The starting design was an antibody Fv modelled against a DUF2202 domain-containing protein from Gammaproteobacteria. It sat on a largely helical, acidic surface, with the light chain making most of the contacts.

Target: MLVTGVPECCEVAWRAWHMDALYVGAFIEEVDMHDIEVAIDITSHEDIISVYEELLKGSRNHLRSFVSKIEAEGVVYKAQYLTQEEVDAIVDTSMERGSI

Starting design: VH: QVQLVQSGAEVKKPGASVKVSCKASGYNFTDYLMHWVRQAPGQGLEWMGYINPEDGETNYHQNFKDRVTMTRDTSISTAYMELSRLRSDDTAVYYCARDLQPSPPPTGLDPWGQGTTVTVSS VL: DIVMSQSPSSLSASVGDRVTITCKSSQSLRSLASGLNHFAWYQQKPGKSPKLLIYWADKLDSGVPDRFSGSGSGTDFTLTISSLQPEDFATYYCQQSRRGLTFGQGTKLEIK

Modelled complex:
Amino acid sequence: MLVTGVPECCEVAWRAWHMDALYVGAFIEEVDMHDIEVAIDITSHEDIISVYEELLKGSRNHLRSFVSKIEAEGVVYKAQYLTQEEVDAIVDTSMERGSI
Amino acid sequence: QVQLVQSGAEVKKPGASVKVSCKASGYNFTDYLMHWVRQAPGQGLEWMGYINPEDGETNYHQNFKDRVTMTRDTSISTAYMELSRLRSDDTAVYYCARDLQPSPPPTGLDPWGQGTTVTVSS
Amino acid sequence: DIVMSQSPSSLSASVGDRVTITCKSSQSLRSLASGLNHFAWYQQKPGKSPKLLIYWADKLDSGVPDRFSGSGSGTDFTLTISSLQPEDFATYYCQQSRRGLTFGQGTKLEIK
């Protein structure tokens, strides 16, 4: 049975768009954590490293949030850039508070 | 089922080159880094570098950078390692070994090829 | 290069013994992003290719007996064999993969 332009079809399209946005957000966090860790590896400045560590903490919490929302829809999140073990090590731990 | 089969033993004179092949089967060849590791008689393991079979990008250990070339032929799922200007201390067993996981960075090496003995003697 | 130093270089032990091999790296192997360690253990028997035992410092590879365990973080890592079996006499290598790959010099485990 076809639904012709009613709110139900619009709601389905909006939910699919929302899931795509969550996956894009999670992917960005996976890539950002890798890039930040590479940047730490090439600097010796402790104050810059400290800033990067705070950015990593934020990225871990964002990934936890994106993955939690994705999995609330009944799917299991598969790593998009990092290894599955890396993603699991992050998302299977609690949100981080305060400064490191 | 995942298998790496290497070319046979080689005997070379100093100054020559050797090219060792490593044929992969049982998995998607371009998804995993391929590493090369050698072991001189009675010695430990020495990492030489890797190739990414998808794009052919290489990462060589500094000790071999001037003499090693790693290539691949994706049509036959085969990786190659060529070592030039051979010296007697290049006598070793040469292994190919696959990265355990398809995502960078490298995590561990599994499986390993059977090894190729290269003997460099006058 | 990140230098990997194993201890001891060799040891003799009897079947049933608990054996501990250590490995130190010259730099931290711990990921600041994930907390995982870029570290692996290998077993090699004479005339054979190395065999992966443990990756990510404490994860057993498929088919590895559970008497093998890995522990440690950062720069200090340990391989433990809880009850040594006849087939465990071999040389053991640690390996970092944080920056390129580097192997330890090896630890030869011999039967007493």

Binder residues carry HC or LC for the heavy or light chain, and unprefixed residues belong to the target. Numbering is sequential along each chain.

In CDR-L1, LC S31 hydrogen-bonded to E37, while the backbone of LC L32 bonded to E37 and R60, and that of LC A33 to R60. LC L32 also lay against I40 and E53, and LC R98 formed salt bridges with E37 and D41. Another cluster, LC S34, LC L36, LC W56 and LC K59, covered the helix running from E85 to I90. HC Q101 rested on T83 and hydrogen-bonded to E85. All structures and binding outcomes here are model predictions, and experiments might show otherwise.

## Trial 1: LC W56G

By the model's reckoning, the LC W56G variant was a weaker binder than its parent, meaning the best design so far. The CDR-L2 tryptophan had lain against E85 and E86, and with glycine the complex could not be placed reliably. Glutamates offer methylene groups for a ring to cover, and losing that cover probably hurt. The substitution was dropped.

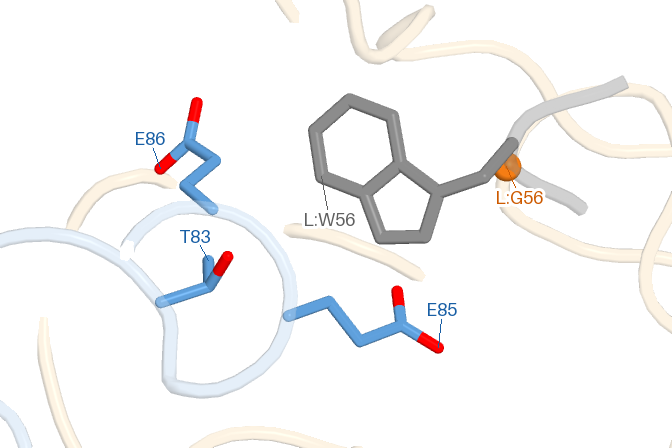
LC W56G beside T83, E85 and E86, with the old side chain in gray, the new in orange and target residues in blue. Each close-up shows one of several predicted models, with close polar atoms joined by dashes; some don't hold up in repeat predictions, and the text doesn't count them.

## Trial 2: HC S103T + LC R30L + LC R99G

With HC S103T + LC R30L + LC R99G, predicted binding deteriorated relative to the parent. The original residues had only grazed Y81, E37 and D41, respectively, and the variant's pose was uncertain. Removing two arginines near an acidic surface may have weakened electrostatic attraction, but the three effects could not be separated. None was kept.

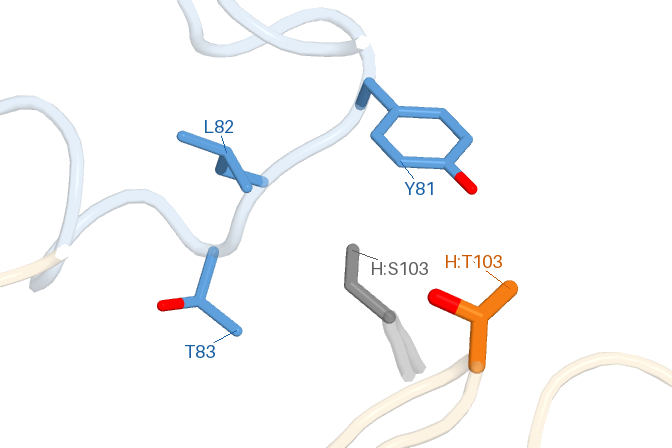
HC S103T near Y81, L82 and T83, with the variant laid onto the parent's pose.

## Trial 3: LC L32V + LC A33V + LC L36F

Between LC L32V + LC A33V + LC L36F and the parent, the predicted advantage went to the parent, which was retained. These CDR-L1 positions had supplied backbone bonds to E37 and R60, packing on I40 and E53, and contact with E85, E86 and A89. No dependable pose emerged. Reshaping the loop against both patches may have spoiled its fit, though no single substitution could be blamed.

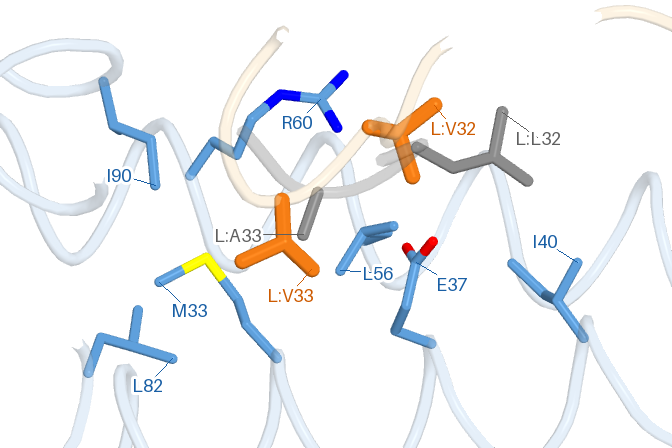
LC L32V + LC A33V among M33, E37, I40, L56 and R60.

## Trial 4: HC Q101H + HC T107I

The model rated HC Q101H + HC T107I a stronger binder than the parent. In CDR-H3, HC H101 kept the contact with T83 but lost the glutamine's hydrogen bond to E85. HC I107 reached T83, whereas the threonine had made no steady contact, and LC Y55 gained a hydrogen bond to E85. Extra nonpolar packing around T83 may have helped, but the credit belonged to the pair. Both were carried forward.

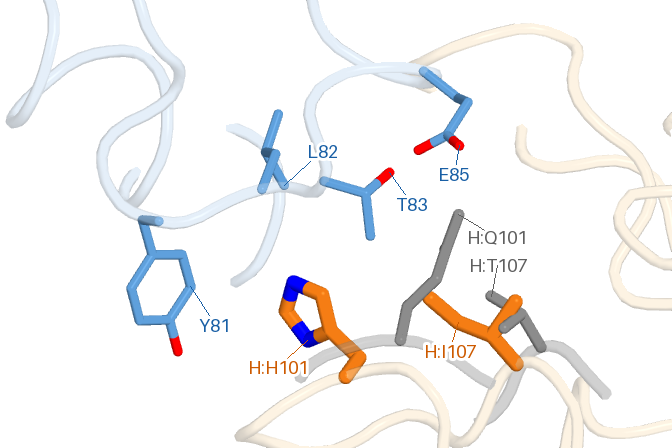
HC Q101H + HC T107I beside Y81, L82, T83 and E85.

## Trial 5: HC P105R

With HC P105R, computed binding remained about the same. The proline had only brushed H34. Arginine formed salt bridges with E37 and D41, and neighboring HC P104 settled against H34 and Y81. These additions brought no clear benefit, perhaps because LC R98 had already paired with those carboxylates in the starting design. The parent stayed.

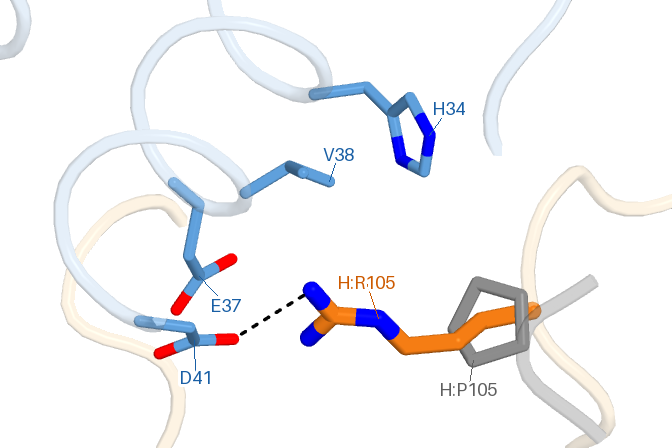
HC P105R with H34, E37, V38 and D41.

## Trial 6: LC L32F + LC S34L

Comparing LC L32F + LC S34L with the parent gave the parent a large predicted advantage. LC L32 had touched I40 and bonded through its backbone to E37 and R60, while LC S34 had sat against E86 and I90. The model found no convincing placement for the variant. Both side chains grew, so crowding at either was plausible. The pair was discarded.

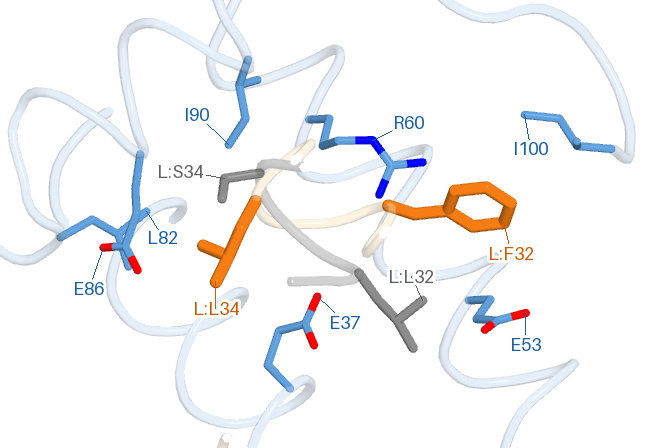
LC L32F + LC S34L among E37, E53, R60, E86 and I90.

## Trial 7: LC D61E

As modelled, LC D61E was about as good a binder as the parent. Neither residue at this CDR-L2 position made steady contact with the target. The substitution preserved the charge and added one methylene outside the interface, which likely explained the indifference. It was not adopted.

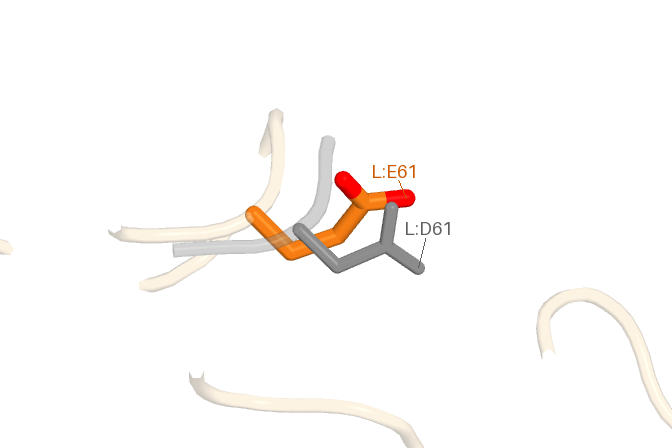
LC D61E, with no target residue close enough to be drawn.

## Trial 8: LC W56H

With LC W56H, predicted binding deteriorated sharply. In this parent the tryptophan covered T83, E85 and E86, and the histidine variant had no trustworthy pose. Together with the glycine result, this suggested that the site needed the broad indole surface, which a smaller, more polar ring could not supply. Tryptophan stayed.

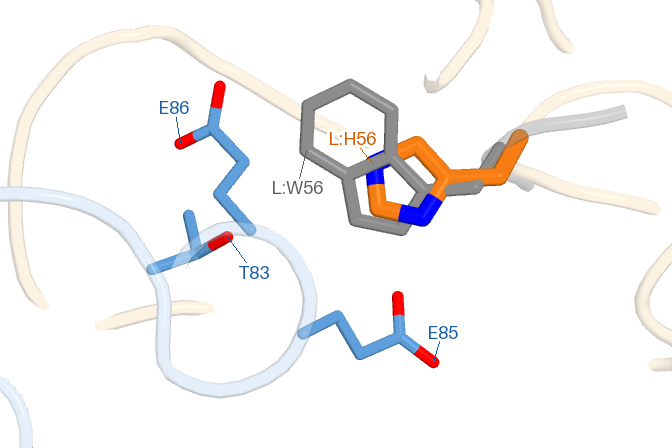
LC W56H beside T83, E85 and E86.

## Trial 9: LC L36I + LC Y55H

For LC L36I + LC Y55H against the parent, the computed advantage lay heavily with the parent. LC L36 had contacted E85, E86 and A89, and the framework residue LC Y55 had hydrogen-bonded to E85. The variant's contacts could not be assigned with confidence. Isoleucine branches closer to the backbone and may have fitted the helix poorly, but the histidine could also have contributed. Neither was kept.

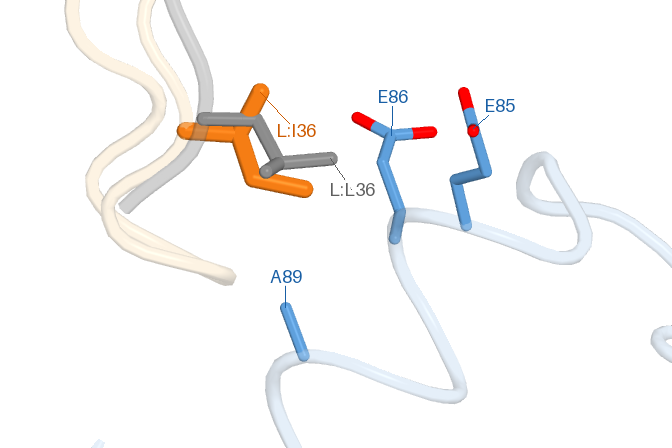
LC L36I beside E85, E86 and A89.

## Trial 10: LC L36N

The model judged LC L36N a far weaker binder than the parent. With the leucine against E85, E86 and A89 replaced, no reliable arrangement remained. Asparagine is similar in size but polar, so this isolated change suggested a need for nonpolar packing, even among acidic neighbors. Leucine was retained.

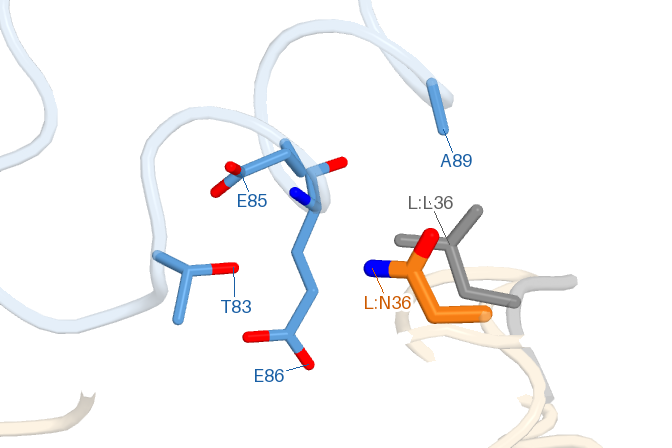
LC L36N near T83, E85, E86 and A89, with the variant superimposed on the parent's pose.

## Trial 11: LC L32Y + LC A33V

With LC L32Y + LC A33V, predicted binding improved greatly. The backbone bonds to E37 and R60 survived. Tyrosine extended the leucine's contact with I40 to I49 and E53, and valine added packing on M33 and E37, although LC S34 lost touch with I90. The larger side chains apparently covered more surface without disturbing the loop's anchoring, and the pair entered the parent.

LC A33V had also appeared in trial 3, a reminder that a losing combination does not condemn each of its members.

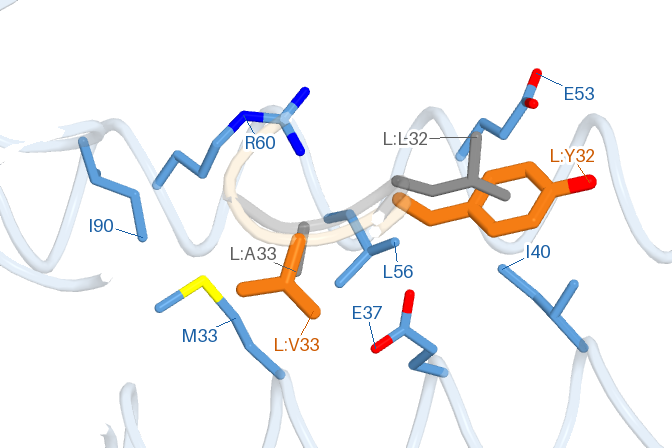
LC L32Y + LC A33V among M33, E37, I40, E53 and R60.

## Trial 12: LC Y32N

Between LC Y32N and the parent, modelled binding favored the parent. Asparagine preserved the backbone bonds to E37 and R60 and the contact with I40, but fell short of I49 and E53. This supported a contribution from the tyrosine's long aromatic side chain, which was kept.

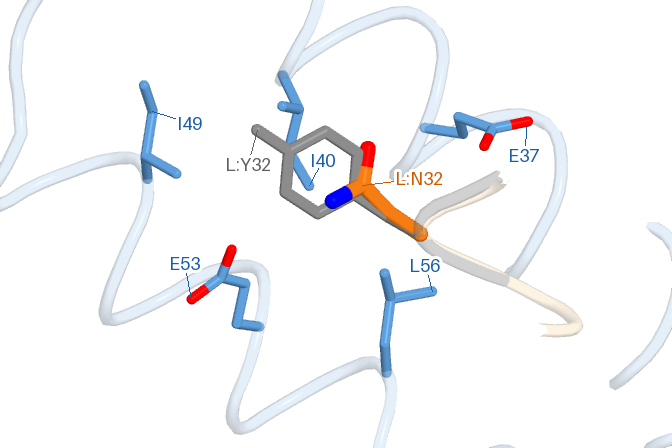
LC Y32N with E37, I40, I49, E53 and L56.

## Trial 13: LC S34Y

By the model's estimate, LC S34Y was a much weaker binder than the parent. Serine had nestled against E86, and the tyrosine variant could not be positioned with any certainty. There was probably little room here, a reading that also fitted the leucine tried in trial 6. Serine stayed.

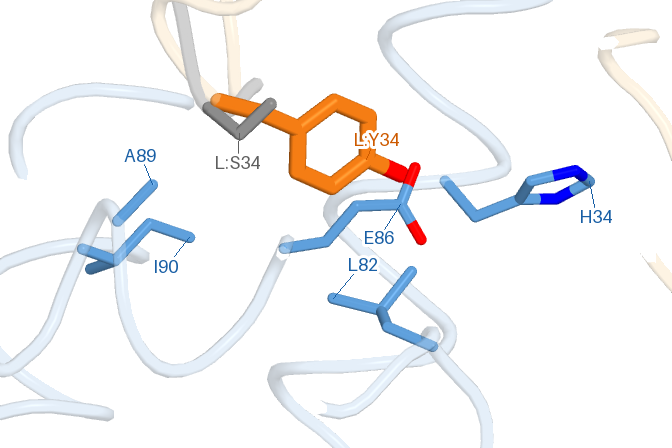
LC S34Y among H34, L82, E86, A89 and I90.

## Trial 14: LC Y55N

With LC Y55N, computed binding improved on the parent. The framework tyrosine had hydrogen-bonded to E85, whereas asparagine made no steady target contact. The contacts did not explain the gain, though they suggested that this hydrogen bond was dispensable. The substitution was carried forward.

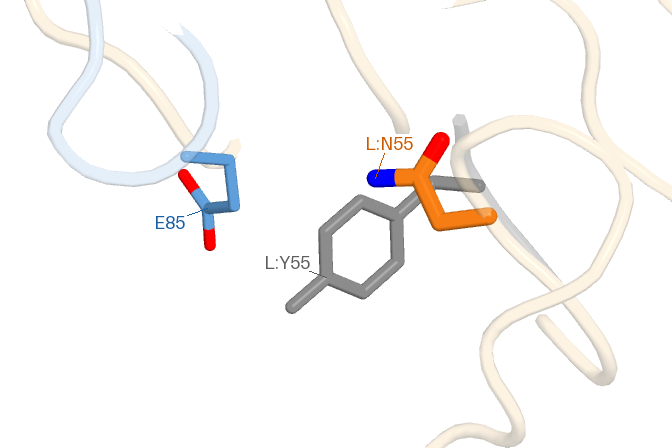
LC Y55N near E85.

## Trial 15: HC P105R + HC I107T + LC R99K

For HC P105R + HC I107T + LC R99K against the parent, the predicted advantage went to the variant. Where proline had skimmed H34, HC R105 hydrogen-bonded to it, formed salt bridges with E37 and E86, and lay along L82 and E86. HC S103 gained a bond to the Y81 backbone, and HC H101 traded a bond to the T83 backbone for packing and a hydrogen bond with E85. Meanwhile, HC T107 kept only a trace of the isoleucine's contact with T83. LC K99 still touched D41 but lost the arginine's salt bridge and its bond to that residue's backbone.

Unlike in trial 5, HC R105 linked the two acidic patches. That may have helped, although its contribution was not isolated. All three substitutions were kept.

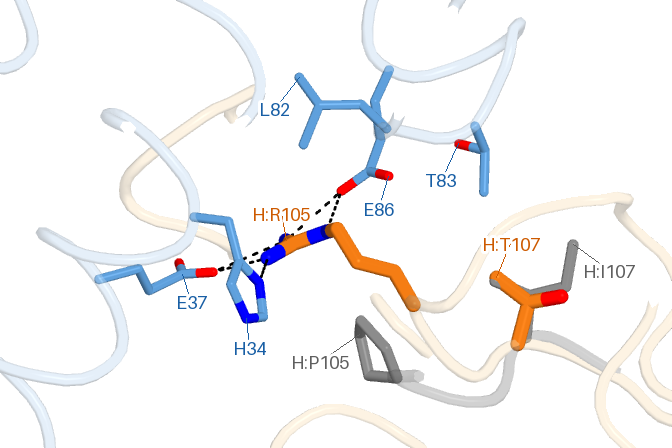
HC P105R + HC I107T with H34, E37, L82, T83 and E86.

## Trial 16: HC S103A

The model made HC S103A about as good a binder as the parent. Alanine retained the packing on T83 but lost the hydrogen bond to the Y81 backbone. That bond may have been worth little more than the bonds to water it displaced. The parent was left unchanged.

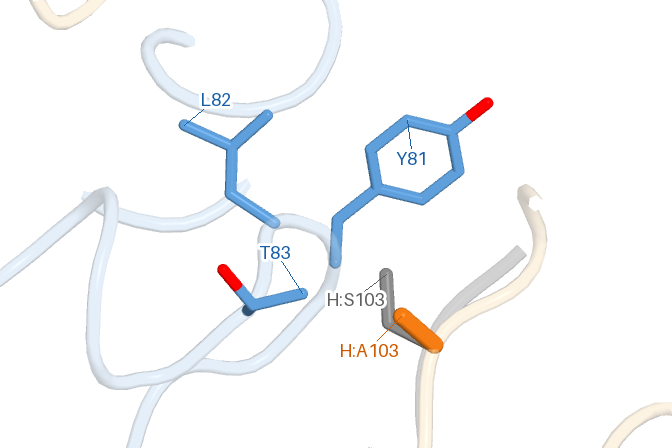
HC S103A beside Y81, L82 and T83.

## The resulting design and what the target favored

The best design came from trial 15 and was predicted to bind far better than the start. It carried HC Q101H + HC P105R + LC L32Y + LC A33V + LC Y55N + LC R99K, and its confidently modelled interface also included a hydrogen bond from LC H38 to E86.

Final design: VH: QVQLVQSGAEVKKPGASVKVSCKASGYNFTDYLMHWVRQAPGQGLEWMGYINPEDGETNYHQNFKDRVTMTRDTSISTAYMELSRLRSDDTAVYYCARDLHPSPRPTGLDPWGQGTTVTVSS VL: DIVMSQSPSSLSASVGDRVTITCKSSQSLRSYVSGLNHFAWYQQKPGKSPKLLINWADKLDSGVPDRFSGSGSGTDFTLTISSLQPEDFATYYCQQSRKGLTFGQGTKLEIK

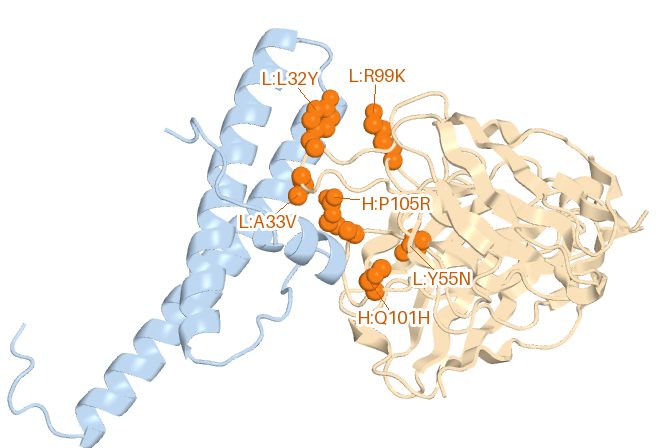
The whole final complex, with the target in pale blue, the binder in pale orange and side chains that differ from the start as orange spheres.

The predictions favored a binder that gripped both acidic patches with close packing as well as charge. Around E37, that meant a CDR-L1 backbone bonded to E37 and R60, tyrosine at LC 32 reaching across I40 and E53, and, alongside it, valine at LC 33 against M33. Around E85 and E86, it meant a broad aromatic at LC 56, nonpolar leucine at LC 36 and a small residue at LC 34. In the best model, histidine at HC 101 covered T83 and E85, arginine at LC 98 paired with E37 and D41, and arginine at HC 105 spanned E37 and E86.

The changes to avoid were shrinking LC W56, putting a short polar residue at LC 32 or LC 36, and adding bulk at LC 34. Individual polar contacts were a poorer guide: the predictions preferred asparagine to a hydrogen-bonded tyrosine at LC 55, tolerated losing the hydroxyl at HC 103, and did not always reward new salt bridges.